# An antibody Fv against aldehyde-activating protein: a ranked series of variants

Target, aldehyde-activating protein (possibly a single domain): MIRCSHCQREFDRKGEDKSVAFISGSIMGDEYIESYFFCDNCGVYTVEIYHDRFMGEDEISVRGPLPKSEGDAKVNLIQQCPEPWDKKCRCEAHRSYFGGWLD

Starting Fv: VH: QVQLVQSGAEVKKPGSSVKVSCKASGGTFLGGSVHWVRQAPGQGLEWIGRIYPVNGDTNYNQKFKGRATITADKSTSTAYMELSSLRSEDTAVYYCARHWTLLGEIQMYWGQGTLVTVSS VL: QIQLTQSPSSLSASVGDRVTITCSASSSVLFVYWYQQKPGKAPKAWIYYADNLASGVPSRFSGSGSGTDYTLTISSLQPEDFATYYCQQEDDDPSTFGGGTKVEIK

In silico complex, binder last:
Amino acid sequence: MIRCSHCQREFDRKGEDKSVAFISGSIMGDEYIESYFFCDNCGVYTVEIYHDRFMGEDEISVRGPLPKSEGDAKVNLIQQCPEPWDKKCRCEAHRSYFGGWLD
Amino acid sequence: QVQLVQSGAEVKKPGSSVKVSCKASGGTFLGGSVHWVRQAPGQGLEWIGRIYPVNGDTNYNQKFKGRATITADKSTSTAYMELSSLRSEDTAVYYCARHWTLLGEIQMYWGQGTLVTVSS
Amino acid sequence: QIQLTQSPSSLSASVGDRVTITCSASSSVLFVYWYQQKPGKAPKAWIYYADNLASGVPSRFSGSGSGTDYTLTISSLQPEDFATYYCQQEDDDPSTFGGGTKVEIK
């Protein structure tokens, strides 16, 4: 269950999980997945961050609101990756998204 | 860690053009946006425009439309701002600034500034 | 175009005082950024998304507000807080800054 960071409306009422884009990266042995949800009503993005800790419990956090123009740019970058689900992907989009932190 | 290093100060005559560079290092260039902001002596901050290096999209303050051109060179991780038809009131420090949100944290950096002096 | 009006334009206060700076937008925005600028230096990110402190910003600073009215508060003014503070919106193009508030220590 994820809610818009601006208006608090739920994104999925029938169990559909419709992120617009997501990307997984490995940083210092942990997997992070950032998933982008667009709220048509507010015109903003909400970002869900999944942190799979190497030696600890997984953590989910939510961030936003992210203005449409900034979220669109992040989505555009992710869409240039052939394998956004692969935390070990080293394409230019992955390196650009995670920067020097990527394992 | 991200650093933004700008080109050096310039003295220009009215009617000429200036092109200021902003080189990013220690981080991603394609992610986020690069903004250009100026500050006249003793004055506040004024937004000129921005570019998204990932696709080259730009947005300009209408005050500078037709005079300002913002570009980015992915291969050198460098953004540029060119201002044409210079006037004395264009005398200012020109800053580039970049911000990117990653893992819920904002990463915002400013260049050191480039003084552009327009005088006859 | 969204205009941001900062108030006051300048103030003088003693160490330990509570200082409040306001930023009023001509129309509703999602949030504002706040910057601290010291003389001769580039601005530094101070508060983002209206109420989140940038890394390294002392906890005596706080931000609040929504819609058209935003504030930056210093709970106990320190000598190193002498600076000019600017708010900025990036909701609607062109992005705009407030006129700045210069904080001086008595």

In the starting complex, VH W100 of CDR-H3 lay against target K74, L77 and Y97, while VH L102 and VH L103 reached the target's aromatic Y97, F98 and Y32. CDR-H2 met the helix bearing S69, A73 and L77, CDR-H1 met E92 and S96, and CDR-L1 covered H6, V44, P65 and P67.

Every structure and outcome here was computed rather than measured. Binder residues carry VH or VL, and residues without a prefix belong to the target. Numbering is sequential along each chain.

## Trial 1: VH L102I/L103T

VH L102I/L103T ranked level with the start and was not kept. VH L102 had rested on Y97 and F98, whereas isoleucine met W101. VH T103 retained the contact with Y32 but lost the leucine's backbone hydrogen bond to E34. New contacts elsewhere, including VL Y49 with R63, may have offset the losses.

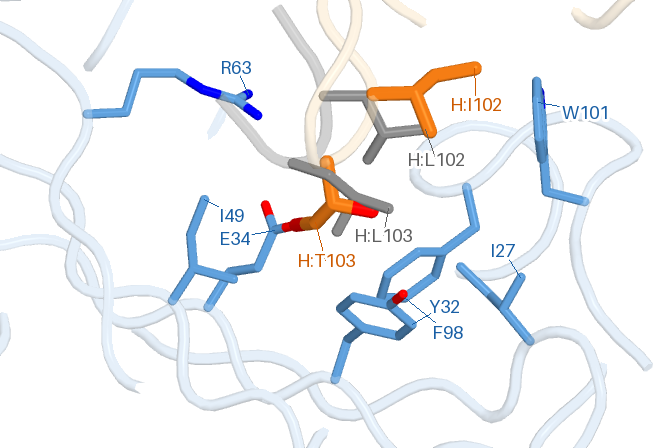
VH L102I/L103T with target I27, Y32, E34, F98 and W101; close-ups show old side chains in gray, new ones in orange and target residues in blue. In every panel, a dashed line is a polar contact in that particular model; the discussion ignores those that don't recur across predictions.

## Trial 2: VH Y52K

VH Y52K was predicted to weaken binding sharply and was dropped. The CDR-H2 tyrosine had lain against S69 and A73 and hydrogen-bonded to S69. The lysine variant could not be placed reliably on the target. A flexible, charged chain was probably a poor substitute for a flat ring on this helix face.

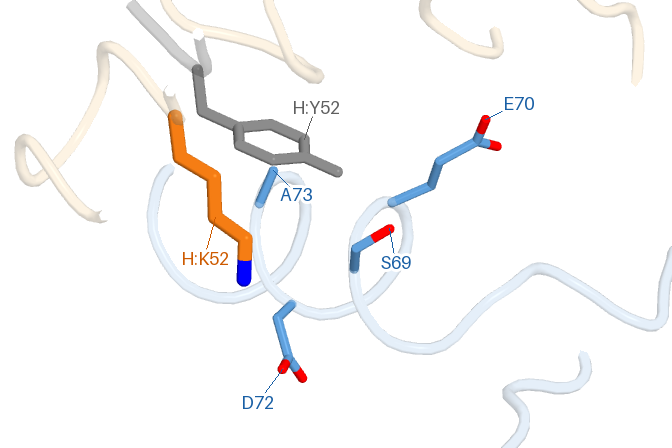
VH Y52K beside target S69, E70, D72 and A73.

## Trial 3: VH G104R

VH G104R left the ranking essentially unchanged, so the start stood. The CDR-H3 glycine had only grazed E34, I49 and R63, while arginine extended to I27 and W101. That gain may have been cancelled nearby, where VH W100 lost its hydrogen bond to the Y97 backbone and VH L102 parted from F98.

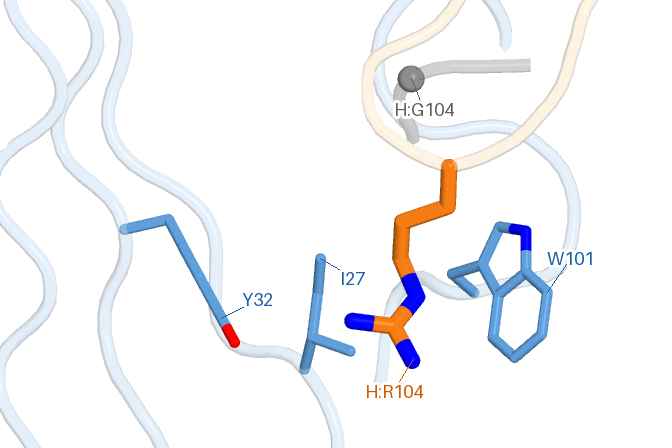
VH G104R with target I27, Y32 and W101, the old binder superposed on the new pose.

## Trial 4: VH V54N/L103A

VH V54N/L103A ranked far lower than the start and was discarded. VH V54 had touched L77, and VH L103 had leaned on Y32 with its backbone bonded to E34. No dependable model of the new complex emerged. Both mutations removed nonpolar surface, a plausible cause, but their effects could not be separated.

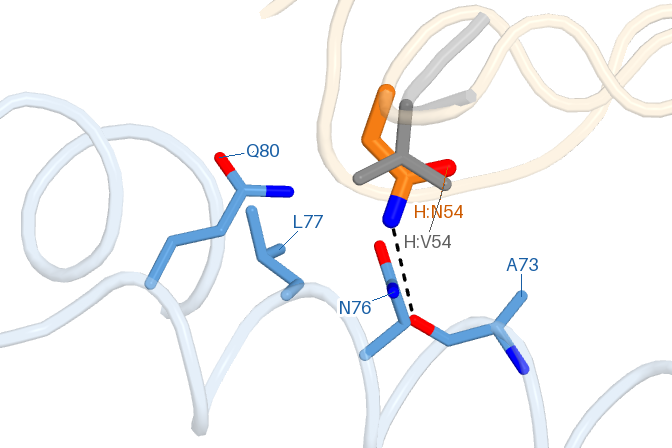
VH V54N with target A73, N76, L77 and Q80.

## Trial 5: VL A54E

VL A54E made no appreciable difference to predicted binding and was not carried forward. Neither alanine nor glutamate held a lasting target contact from this CDR-L2 position, which probably explained why the added charge was tolerated.

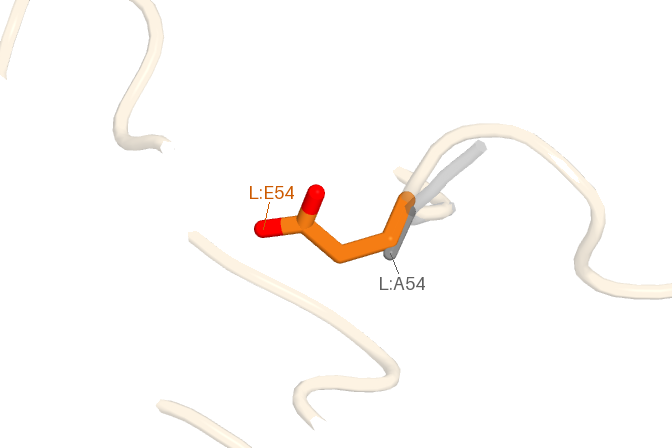
VL A54E, the old binder superposed on the new pose, with no target residue near enough to draw.

## Trial 6: VH T28G

VH T28G was predicted to boost binding and became the best design so far. The CDR-H1 threonine had sat against S96; glycine merely brushed R95, S96 and G99. Elsewhere, VH Y52 gained packing and a hydrogen bond at E70, the latter to its backbone, and VH W100 exchanged K74 for G99. Removing a β-branched side chain may have let the loops settle differently.

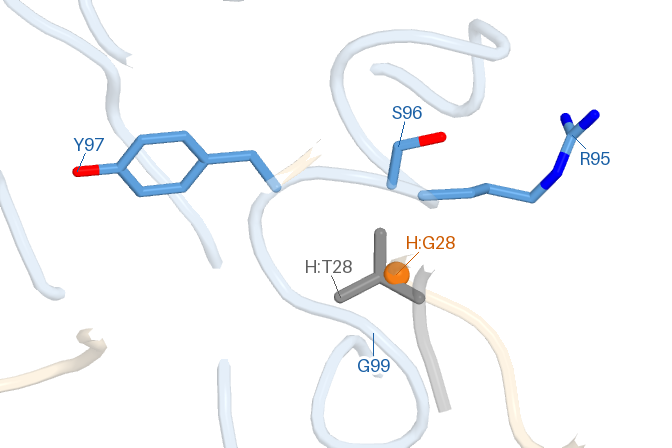
VH T28G near target R95, S96, Y97 and G99.

## Trial 7: VH G27Y/V54T

Added to VH T28G, VH G27Y/V54T ranked lower and was dropped. VH Y27 reached G99 and G100, where glycine had scarcely met G99. VH V54 had by now covered A73, N76 and L77, but threonine kept only the last two. VH Y52 also lost its hydrogen bonds to S69 and the E70 backbone. A polar group at VH position 54 may have suited this largely nonpolar patch poorly, although neither mutation was tested alone.

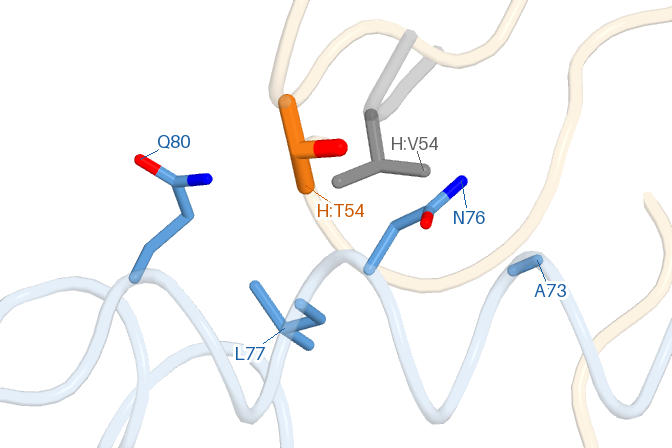
VH V54T with target A73, N76, L77 and Q80.

## Trial 8: VH Q107D

VH Q107D was predicted to diminish binding, so glutamine stayed. Neither residue engaged the target consistently from this part of CDR-H3, and the contacts did not explain the decline.

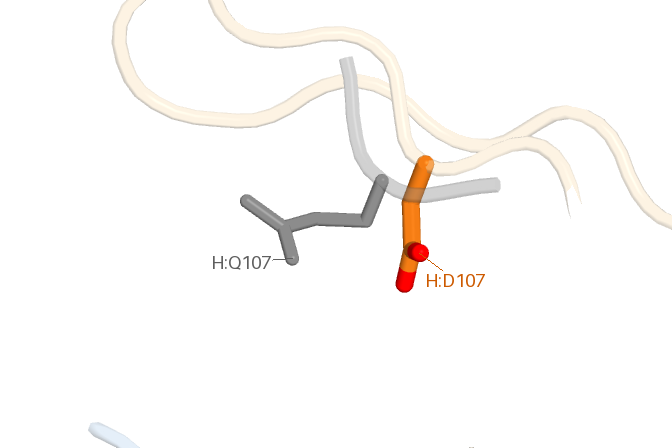
VH Q107D, with no target residue within drawing range.

## Trial 9: VH L30F/L102R

VH L30F/L102R ranked alongside the best design so far and was not kept. In CDR-H1, phenylalanine preserved the leucine's contacts with L77 and S96 and added E92. In CDR-H3, arginine gave up packing against Y97, F98 and W101 for a salt bridge with E34. Gains and losses may have balanced across the pair.

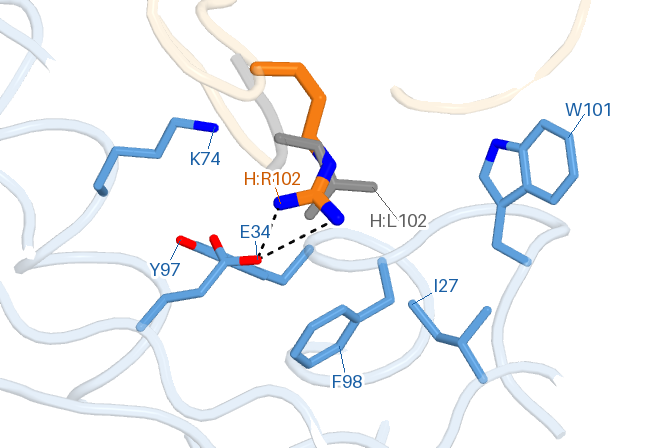
VH L102R among target I27, E34, K74, Y97, F98 and W101.

## Trial 10: VH G31Y

With VH G31Y the design ranked far lower, and glycine was retained. The backbone of this CDR-H1 glycine had hydrogen-bonded to K74; with tyrosine, the binding geometry was too uncertain to interpret. Where the main chain approached the target so closely, there was probably little room for a ring, or the loop needed glycine's flexibility.

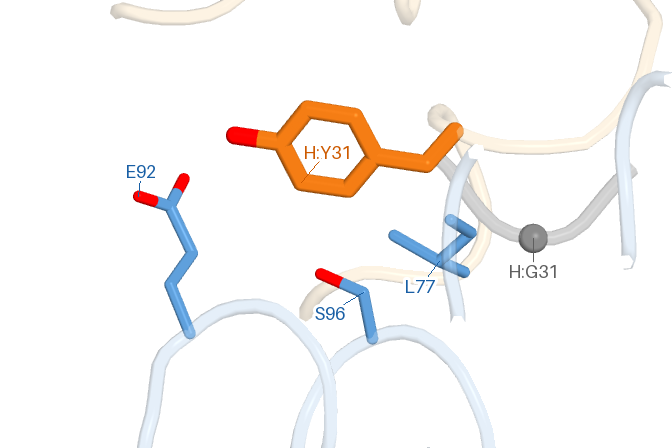
VH G31Y superposed on the earlier design's pose, with target L77, E92 and S96.

## Trial 11: VL P94S

VL P94S was predicted to strengthen binding and joined VH T28G in the best design so far. Neither proline nor serine made a persistent target contact. However, nearby VL D92 gained hydrogen bonds to the backbones of K68 and S69, suggesting that releasing proline's constraint let CDR-L3 reach the helix. The gain came despite VL E90 approaching the similarly charged E70 and VH Y52 losing its bond to the E70 backbone.

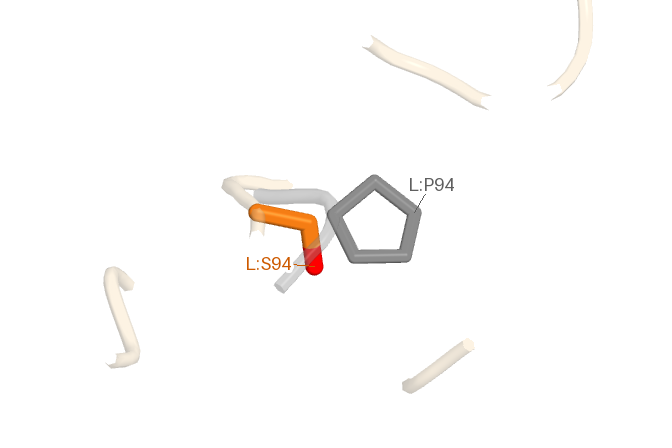
VL P94S, with no target residue close enough to show.

## Trial 12: VL Y49R

Predicted binding held steady with VL Y49R, which was not adopted. The CDR-L2 tyrosine had skimmed P65, L66 and E70. Arginine formed a salt bridge with E70 and a hydrogen bond to the P65 backbone, but VL L30 lost V44 and P67. That lost packing, or the cost of desolvating the charges, may have absorbed the benefit.

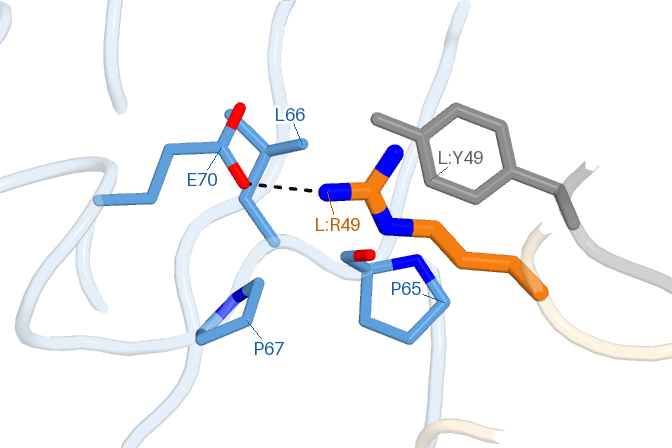
VL Y49R facing target P65, L66, P67 and E70.

## Trial 13: VH Q107E

VH Q107E ranked about the same as the best design so far and was set aside. Glutamine had made a glancing contact with W101, and glutamate had no stable partner. Negative charge alone therefore seemed an unlikely explanation for the VH Q107D result, although that trial had preceded VL P94S.

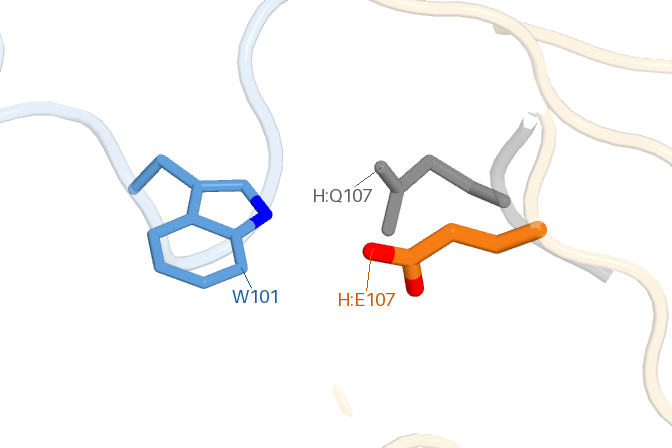
VH Q107E near target W101.

## Trial 14: VH H99R/E105I

VH H99R/E105I ranked higher, and both CDR-H3 mutations were carried forward. VH E105 had lacked a regular target partner, whereas isoleucine lay against W101, a reasonable match for a nonpolar ring face. VH position 99 made no sustained contact before or after. Around E70, VL Y49 gained a hydrogen bond, VH T101 lost one, and the close approach of VL E90 disappeared; VH Y52 lost its bond to S69. New packing and reduced repulsion may both have helped, but neither mutation could be credited alone.

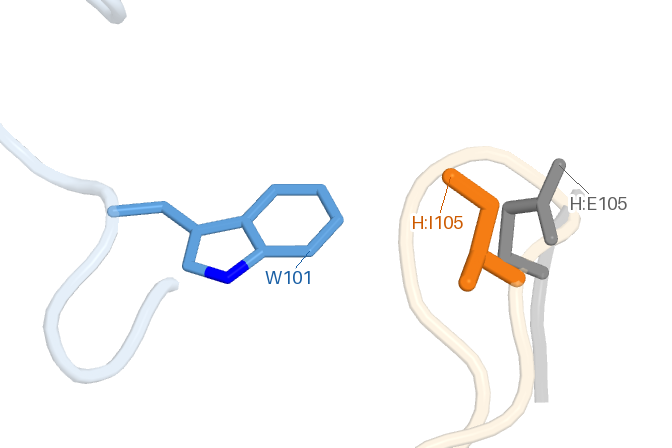
VH E105I with target W101.

## Trial 15: VH G28Y

VH G28Y had little effect on the ranking, and glycine remained. Tyrosine spread across R95, S96, G99 and G100, where glycine had hardly reached S96, so added contact did not ensure a higher rank. Since a large ring was tolerated, the earlier VH T28G gain perhaps reflected the removal of threonine more than a need for space.

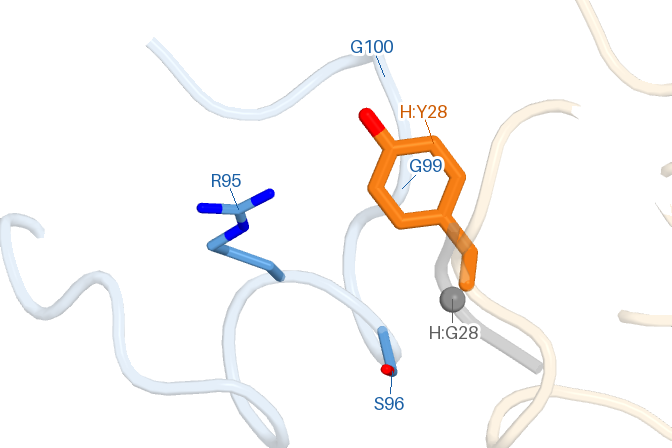
VH G28Y beside target R95, S96, G99 and G100.

## Trial 16: VL Y33S

VL Y33S was predicted to leave binding much as it was and was not retained. The CDR-L1 tyrosine's faint contact with E70 disappeared with serine. VH R99 gained a salt bridge to E70 and VH G31 a backbone hydrogen bond to K74, while VH W100 shifted its packing from K74, L77 and Y97 to F98. These changes apparently evened out.

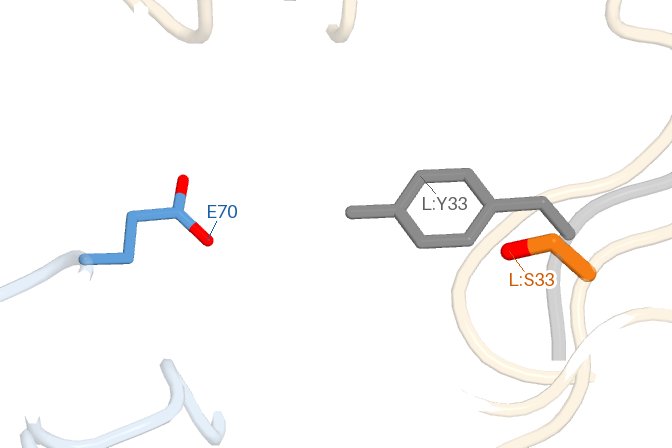
VL Y33S near target E70.

## Trial 17: VL F31V

VL F31V ranked on a par with the best design so far, which stayed unchanged. The CDR-L1 phenylalanine had spanned P65 and P67, while the smaller valine reached only P67. VH W100 again lost packing against K74, L77 and Y97 as the VH G31 backbone bonded to K74. Partial nonpolar cover of the prolines appeared sufficient.

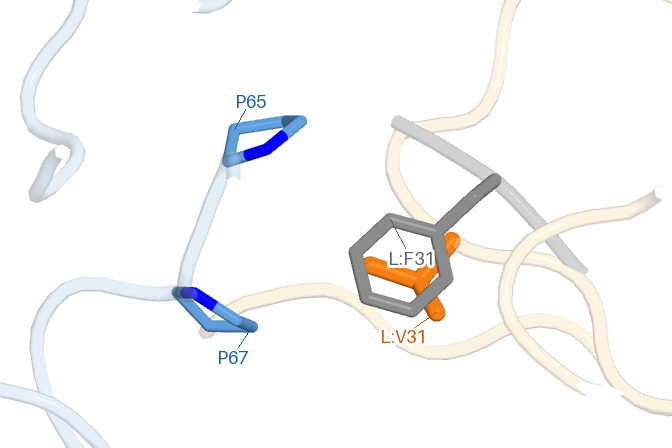
VL F31V with target P65 and P67.

## The final design: VH T28G/H99R/E105I with VL P94S

The design from trial 14 was the best overall. It ranked far higher than the start, and its interface was predicted with confidence.

Final Fv: VH: QVQLVQSGAEVKKPGSSVKVSCKASGGGFLGGSVHWVRQAPGQGLEWIGRIYPVNGDTNYNQKFKGRATITADKSTSTAYMELSSLRSEDTAVYYCARRWTLLGIIQMYWGQGTLVTVSS VL: QIQLTQSPSSLSASVGDRVTITCSASSSVLFVYWYQQKPGKAPKAWIYYADNLASGVPSRFSGSGSGTDYTLTISSLQPEDFATYYCQQEDDDSSTFGGGTKVEIK

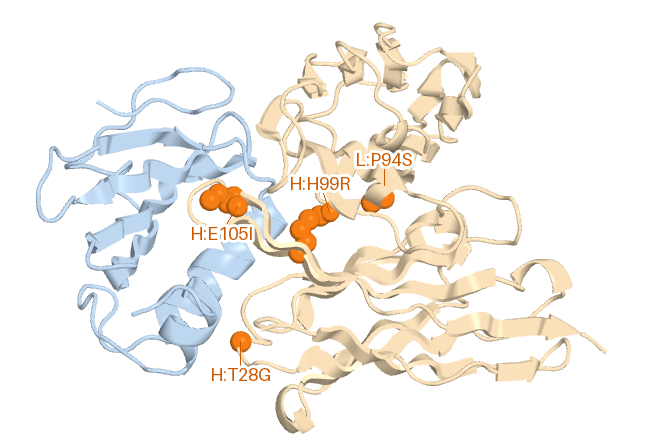
The whole final complex, with the target in pale blue, the binder in pale orange and side chains that differ from the start as orange spheres.

## What the predictions favored against this target

The predictions favored a hydrophobic CDR-H3 against the target's aromatic residues. VH L102, VH L103 and VH I105 together covered Y32, Y97, F98 and W101, and the loop's backbone hydrogen-bonded to K74 and E34. VH W100 bridged K74, L77 and Y97, though it was never mutated and its packing could shift without a fall in rank.

Along the S69–L77 helix, the preferred arrangement was an aromatic at VH position 52 and, judging only from paired mutations, a nonpolar side chain at VH position 54. VH L30 also covered L77. Polar partners lined the start of the helix: VH R50 at S69, VL D92 at K68 and S69, and VL Y49 at E70. Nonpolar VL L30 and VL F31 covered the adjacent prolines, with valine an acceptable replacement for the phenylalanine.

Positions with little direct contact mattered too. Serine outranked proline at VL position 94, and glycine outranked threonine at VH position 28, where tyrosine later matched it.

The predictions argued against lysine at VH position 52, a bulky ring at VH position 31 and aspartate at VH position 107, and against both pairs that made VH position 54 polar. Extra salt bridges or peripheral packing were not enough to raise a design's rank.